# Reviewing a minibinder against a bacterial tail fiber protein

One tyrosine stands out in the binding site on this bacterial tail fiber protein: the minibinder's second and third helices both rest against it, and a binder glutamate hydrogen-bonds to it.

Target sequence: MGAMGFRNGFSEVARAAGRFTAVLRDKDGNEISRREFPNLVTTQGKNDALDKYLSGSAYTAAFYVGLISSASYGAGPVAGDTAASHAGWLEAGATNAPTYSGARKTAAWSAAASGSKSLSAGAVFTFTGSGTVKGCFLTTASAVDATSGILYSAGLFTGGDQPVVSTNTLTVTYTASL

Starting binder: SQLEEFEENFEPPELFLYQFFLQELEEFIEKLYEEGNFTEEDEERIVEEGMEKMKEFLKELRRRHEEIMAKLAQ

All structures and outcomes here are computed predictions, and none has been checked by experiment.

## Q19S

Binder Gln19, in helix 2, lies against target Ala17 and Val41 and hydrogen-bonds to Asn39, Tyr174 and the Ala17 backbone. With serine here, predicted binding is far weaker, and no reliable pose emerges. Serine is polar too, but probably too short to bridge those partners.

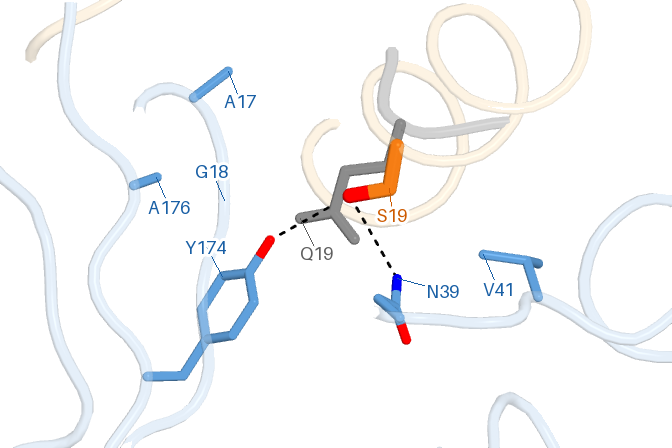
Q19S, with the old side chain in gray, the new one in orange, and target residues including Ala17, Asn39 and Tyr174 in blue. These views use one predicted model apiece and draw its polar contacts as dashes; the description keeps to bonds found in a majority of the models.

## I29Q and L61R

Binder Ile29 in helix 2 touches target Phe10, while Leu61 in helix 3 meets target Tyr53 and Leu54. This candidate is a much poorer predicted binder and cannot be placed with confidence. Both edits put polar groups against hydrophobic surfaces, so either could be responsible.

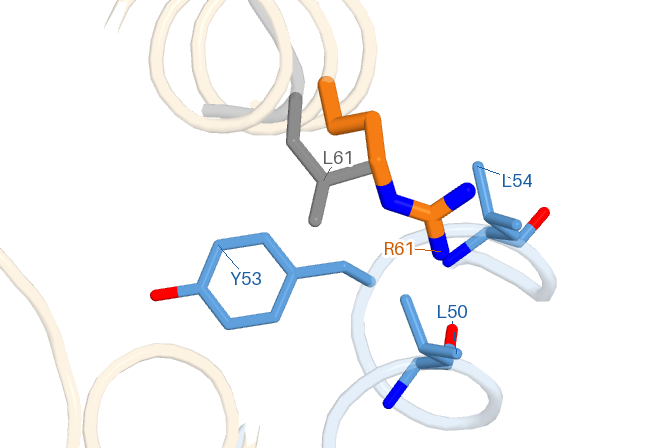
L61R laid onto the earlier design's pose, beside target Leu50, Tyr53 and Leu54.

## E30D

Binder Glu30, in helix 2, has no consistent contact with the target. Shortening it to aspartate leaves predicted binding about the same, and the edit is not kept. Asp30 grazes target Asn8, and binder Tyr18 loses target Ala17. Keeping the charge at a peripheral position plausibly disturbs little.

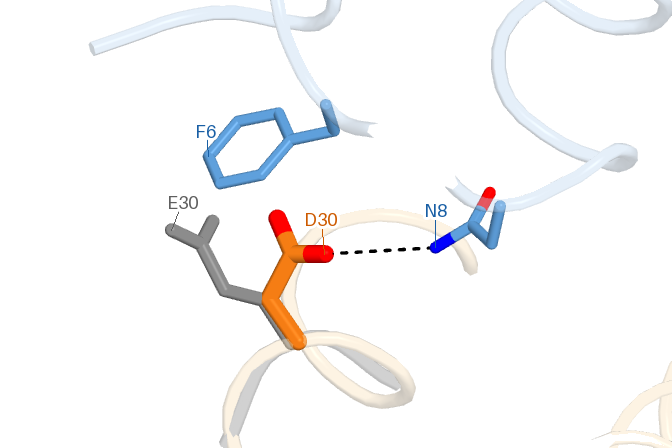
E30D near target Phe6 and Asn8.

## L17E

In helix 2, binder Leu17 nestles against target Lys46, Ala49 and Leu50. Glutamate is predicted to weaken binding greatly, leaving the pose uncertain. Despite the nearby lysine, this patch seems to need nonpolar packing, and burying a carboxylate is costly.

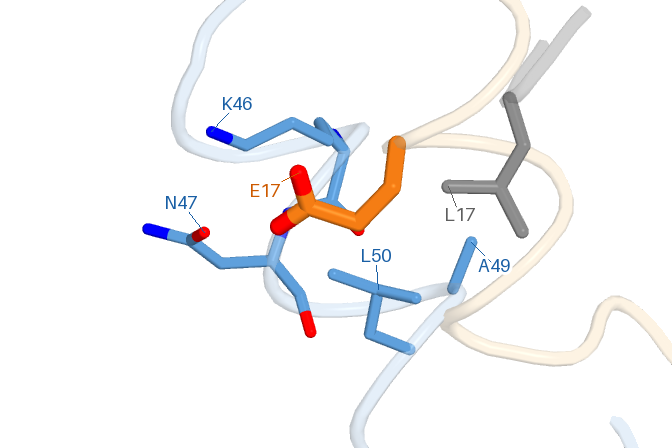
L17E laid onto the earlier design's pose, among target Lys46, Ala49 and Leu50.

## F10Y and V47I

The binder's Phe10, in the loop before helix 2, touches target Ala112, Gly115, Ser116, Lys117 and Leu178. Binder Val47 in helix 3 touches the target's own Phe10. Predicted binding is weaker for this pair, with no dependable pose. Each edit adds a little bulk, so crowding at either site is possible.

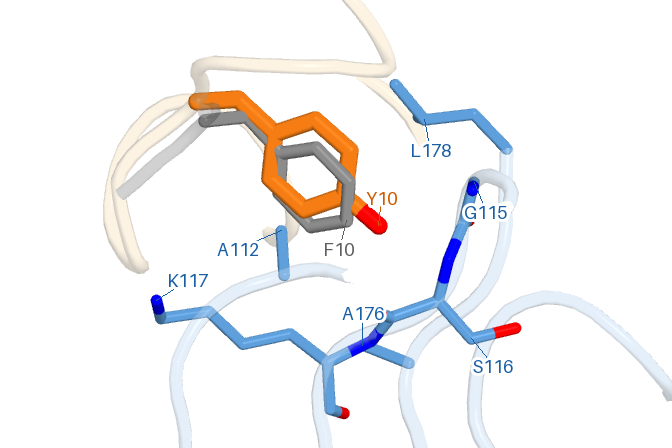
F10Y beside target Ala112, Gly115, Lys117 and Leu178.

## F20Y and K53A

Binder Phe20, in helix 2, covers target Val41, Thr42, Thr43 and Lys46, whereas binder Lys53 in helix 3 makes no lasting contact. The candidate is a better predicted binder and becomes the running best, carrying both edits forward.

Tyr20 preserves the ring's packing and adds a hydrogen bond to target Thr43. Binder Ala53 stays off the interface, and binder Tyr33 picks up target Ala3. The new bond is the likeliest explanation, although the edits are not tested separately.

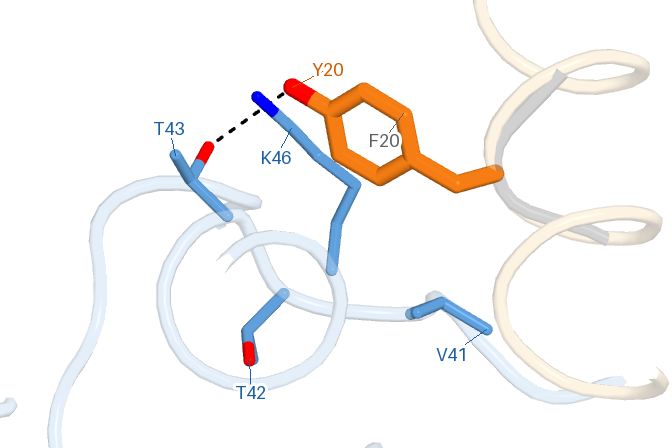
F20Y against target Val41, Thr42, Thr43 and Lys46.

## N9L and L61F

The binder's loop residue Asn9 only brushes target Ala112, and its Leu61 sits against target Tyr53 and Leu54. Together these edits make predicted binding far weaker, and the binder has no clear placement. Phenylalanine may be too bulky for the leucine's space, or losing asparagine may alter the loop.

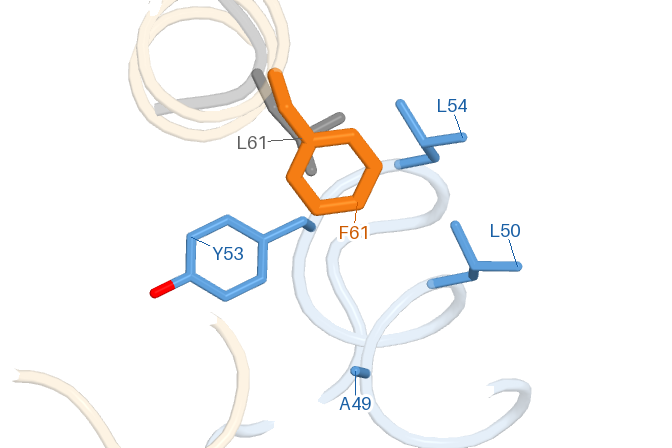
L61F near target Leu50, Tyr53 and Leu54.

## P12M and I68R

Binder Pro12 starts helix 2 against target Phe63, Trp109 and Lys117, and Ile68 in helix 3 touches target Gly56. Predicted binding is essentially unchanged, so neither edit is kept.

Met12 retains target Trp109 and Lys117 but loses Phe63, while Arg68 still reaches Gly56. Gains elsewhere, such as binder Phe16 meeting target Tyr174, may offset losses, such as binder His65's hydrogen bond to the target Ser57 backbone.

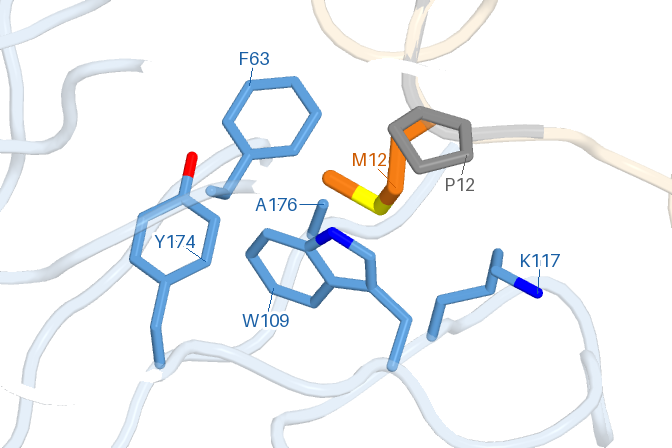
P12M beside target Phe63, Trp109 and Lys117.

## L17E in the Tyr20 background

Glutamate again replaces binder Leu17, the partner of target Lys46, Ala49 and Leu50, now with F20Y and K53A present. The result is a far poorer predicted binder without a settled pose. The added hydrogen bond a helical turn away apparently cannot make up for charge in this patch.

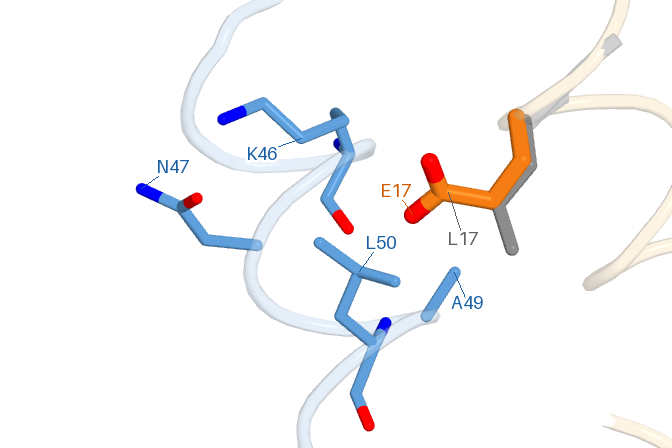
L17E overlaid on the earlier design's pose, with target Lys46, Asn47, Ala49 and Leu50.

## Y20M and L61I

Binder Tyr20 lies across target Val41 to Thr43 and Lys46, bonding to Thr43, and binder Leu61 contacts target Tyr53 and Leu54. These edits are predicted to weaken binding sharply, and no trustworthy pose results. Methionine gives up both ring and hydroxyl, and isoleucine branches closer to the backbone. Either change of shape could spoil the fit.

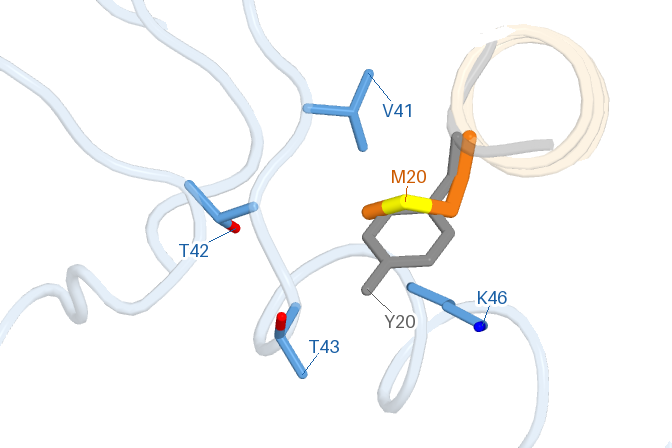
Y20M against target Val41, Thr42, Thr43 and Lys46.

## Q23L and R62I

Binder Gln23, in helix 2, touches target Leu40 and Val41 and hydrogen-bonds to the Val41 backbone. Arg62 in helix 3 just skims target Tyr53. Predicted binding is much weaker, with the pose unresolved. Leucine cannot make glutamine's hydrogen bond, a plausible cause, though R62I may contribute.

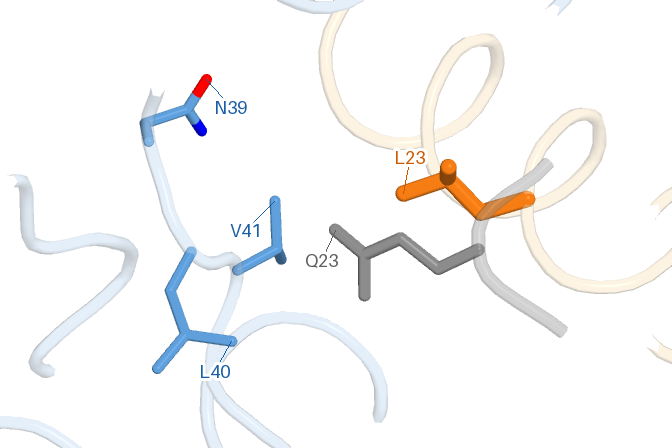
Q23L beside target Asn39, Leu40 and Val41.

## Y20F and I68R

This candidate removes the hydroxyl of binder Tyr20, which bonds to target Thr43, and replaces binder Ile68 beside target Gly56. It is a poorer predicted binder than the running best.

Phe20 and Arg68 keep the same packing partners, but the Thr43 bond disappears, as do bonds to the backbones of target Ser114 and Ser57. Since I68R makes little difference when paired with P12M, suspicion falls on the missing hydroxyl.

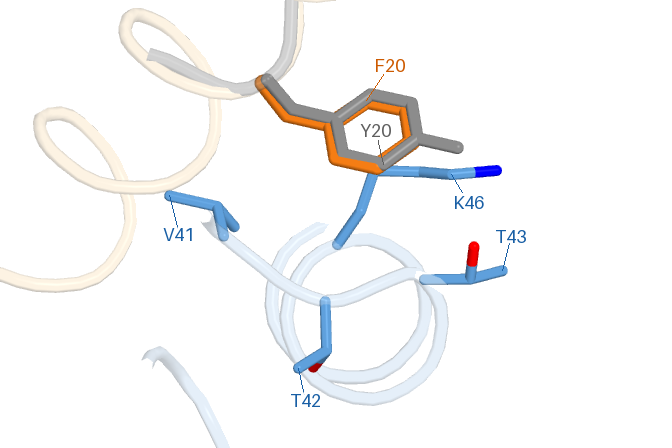
Y20F against target Val41, Thr42, Thr43 and Lys46.

## E8I and I29F

Binder Glu8, in helix 1, touches target Ser114 and hydrogen-bonds to its backbone, while binder Ile29 leans on target Phe10. Predicted binding is far weaker, and the placement is unreliable. Losing the polar side chain or crowding target Phe10 with another ring could each account for it.

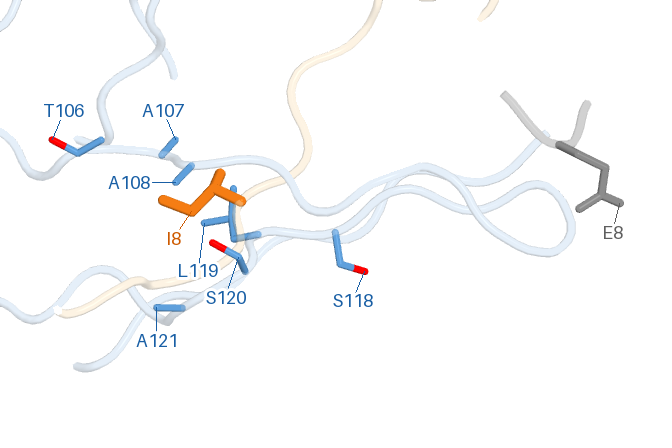
E8I laid onto the earlier design's pose, with target Thr106 to Ala108 and Ser118 to Ala121.

## L72K

Near the end of helix 3, binder Leu72 touches target Gly56. Lysine makes no appreciable difference to predicted binding and is not adopted. It hydrogen-bonds to the backbones of target Ser55 and Gly56, while binder Glu8 loses its bond to target Ser114. Bonds at this edge may gain little because water competes for them.

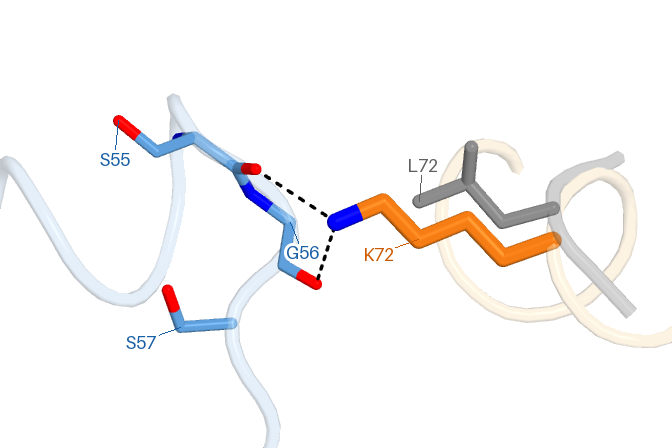
L72K near target Ser55, Gly56 and Ser57.

## F10P

Binder Phe10 spans target Ala112, Gly115 to Lys117, and Leu178, with its backbone hydrogen-bonded to Lys117. Proline is predicted to strengthen binding and joins the running best.

Pro10 touches only target Gly115 and Leu178, but its neighbors adjust. Binder Glu8 trades its bond to target Ser114 for a backbone-to-backbone bond with Gly115, and binder Leu15 leaves target Trp109 and gains Lys117 and Ser177. Proline restricts the backbone, so it may hold the loop in a shape that matters more than aromatic packing.

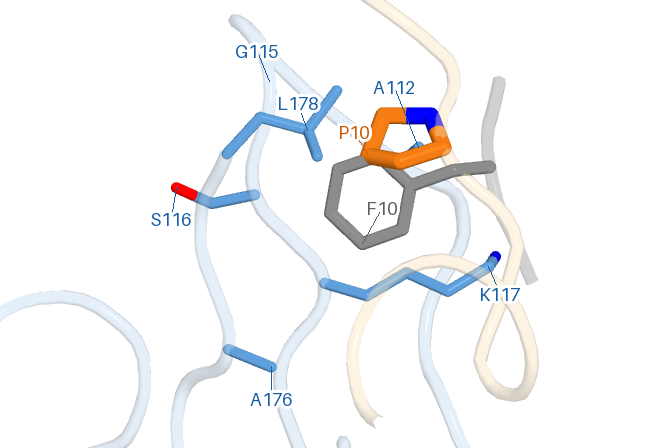
F10P beside target Ala112, Gly115, Lys117 and Leu178.

## P12L

Binder Pro12 now rests on target Tyr59, Trp109 and Lys117. With leucine, predicted binding is stronger, and this candidate becomes the running best.

Leu12 has the same partners, and binder Phe16 loses target Val41 and Trp109, so the contacts do not explain the gain. Leucine may fit the aromatic surface more snugly. Methionine brought no such gain, but it came with I68R and without Pro10.

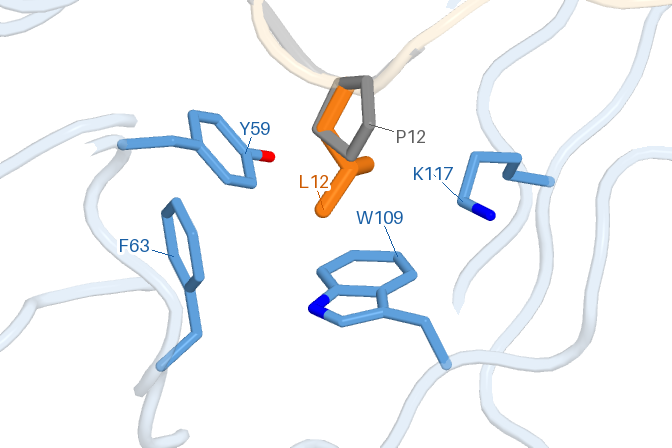
P12L among target Tyr59, Phe63, Trp109 and Lys117.

## L15K

Binder Leu15, in helix 2, fits against target Lys117, Ala176, Ser177 and Leu178. Lysine yields a much poorer predicted binder with no convincing pose. The likely problem is a partly buried positive charge next to target Lys117.

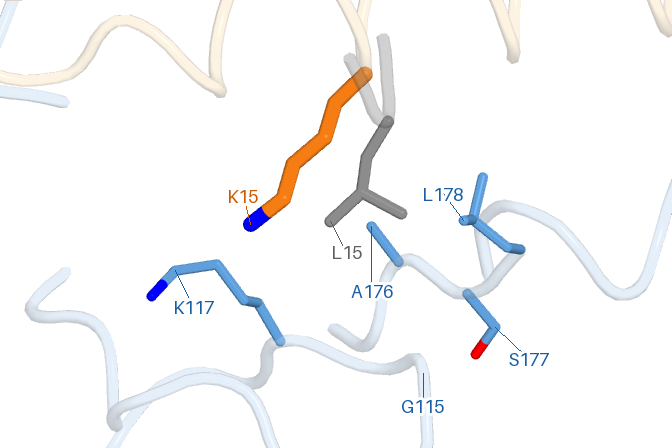
L15K laid onto the earlier design's pose, near target Lys117, Ala176 and Leu178.

## L15Q and L72T

Here binder Leu15, between target Lys117 and the target's last residues, changes along with binder Leu72, beside target Gly56. Predicted binding is far weaker.

Gln15 hydrogen-bonds to the backbones of target Ala176 and Ser177 but loses Lys117 and Leu178. Thr72 has no stable contact, and binder Phe16 loses target Tyr174. The new bonds probably cannot replace leucine's packing, in keeping with L15K, although L72T may share the cost.

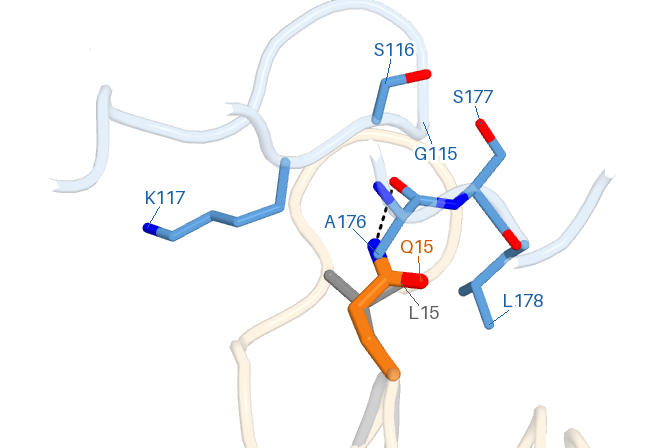
L15Q beside target Lys117, Ala176, Ser177 and Leu178.

## The resulting design

The best design overall carries F10P, P12L, F20Y and K53A. It is a far better predicted binder than the start, with a confidently modelled interface.

Final binder: SQLEEFEENPELPELFLYQYFLQELEEFIEKLYEEGNFTEEDEERIVEEGMEAMKEFLKELRRRHEEIMAKLAQ

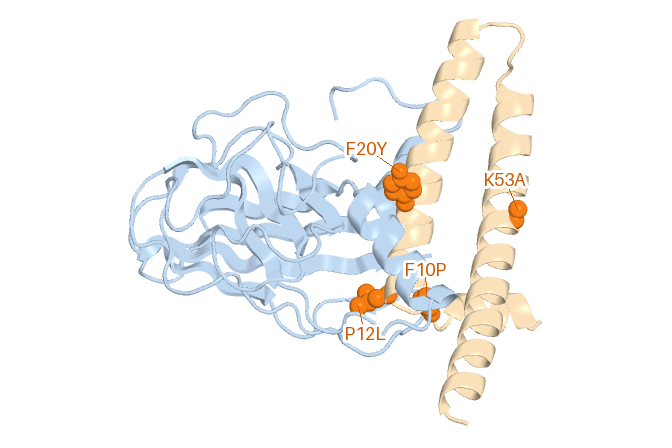
The whole final complex, with the target in pale blue, the binder in pale orange and the side chains that differ from the start as orange spheres.

## What this target wants

The predictions favor an interface carried by binder helix 2. Leu15 and Leu17 supply nonpolar packing, while Gln19 reaches target Asn39, Tyr174 and the Ala17 backbone. Paired edits also point to tyrosine at binder position 20, bonded to target Thr43, and glutamine at 23, bonded to the target Val41 backbone. At the entry to this helix, proline is favored at 10 and leucine at 12.

Binder Phe16 occupies a largely aromatic pocket but remains untested. Binder Ile29 and Leu61, on target Phe10 and Tyr53 respectively, seem worth keeping, though they are only ever edited in pairs.

The predictions argue against charge at binder positions 15 and 17, a short side chain at 19, and probably glutamine at 15. Peripheral edits at 30, 68 and 72 show no predicted benefit, even where they add hydrogen bonds.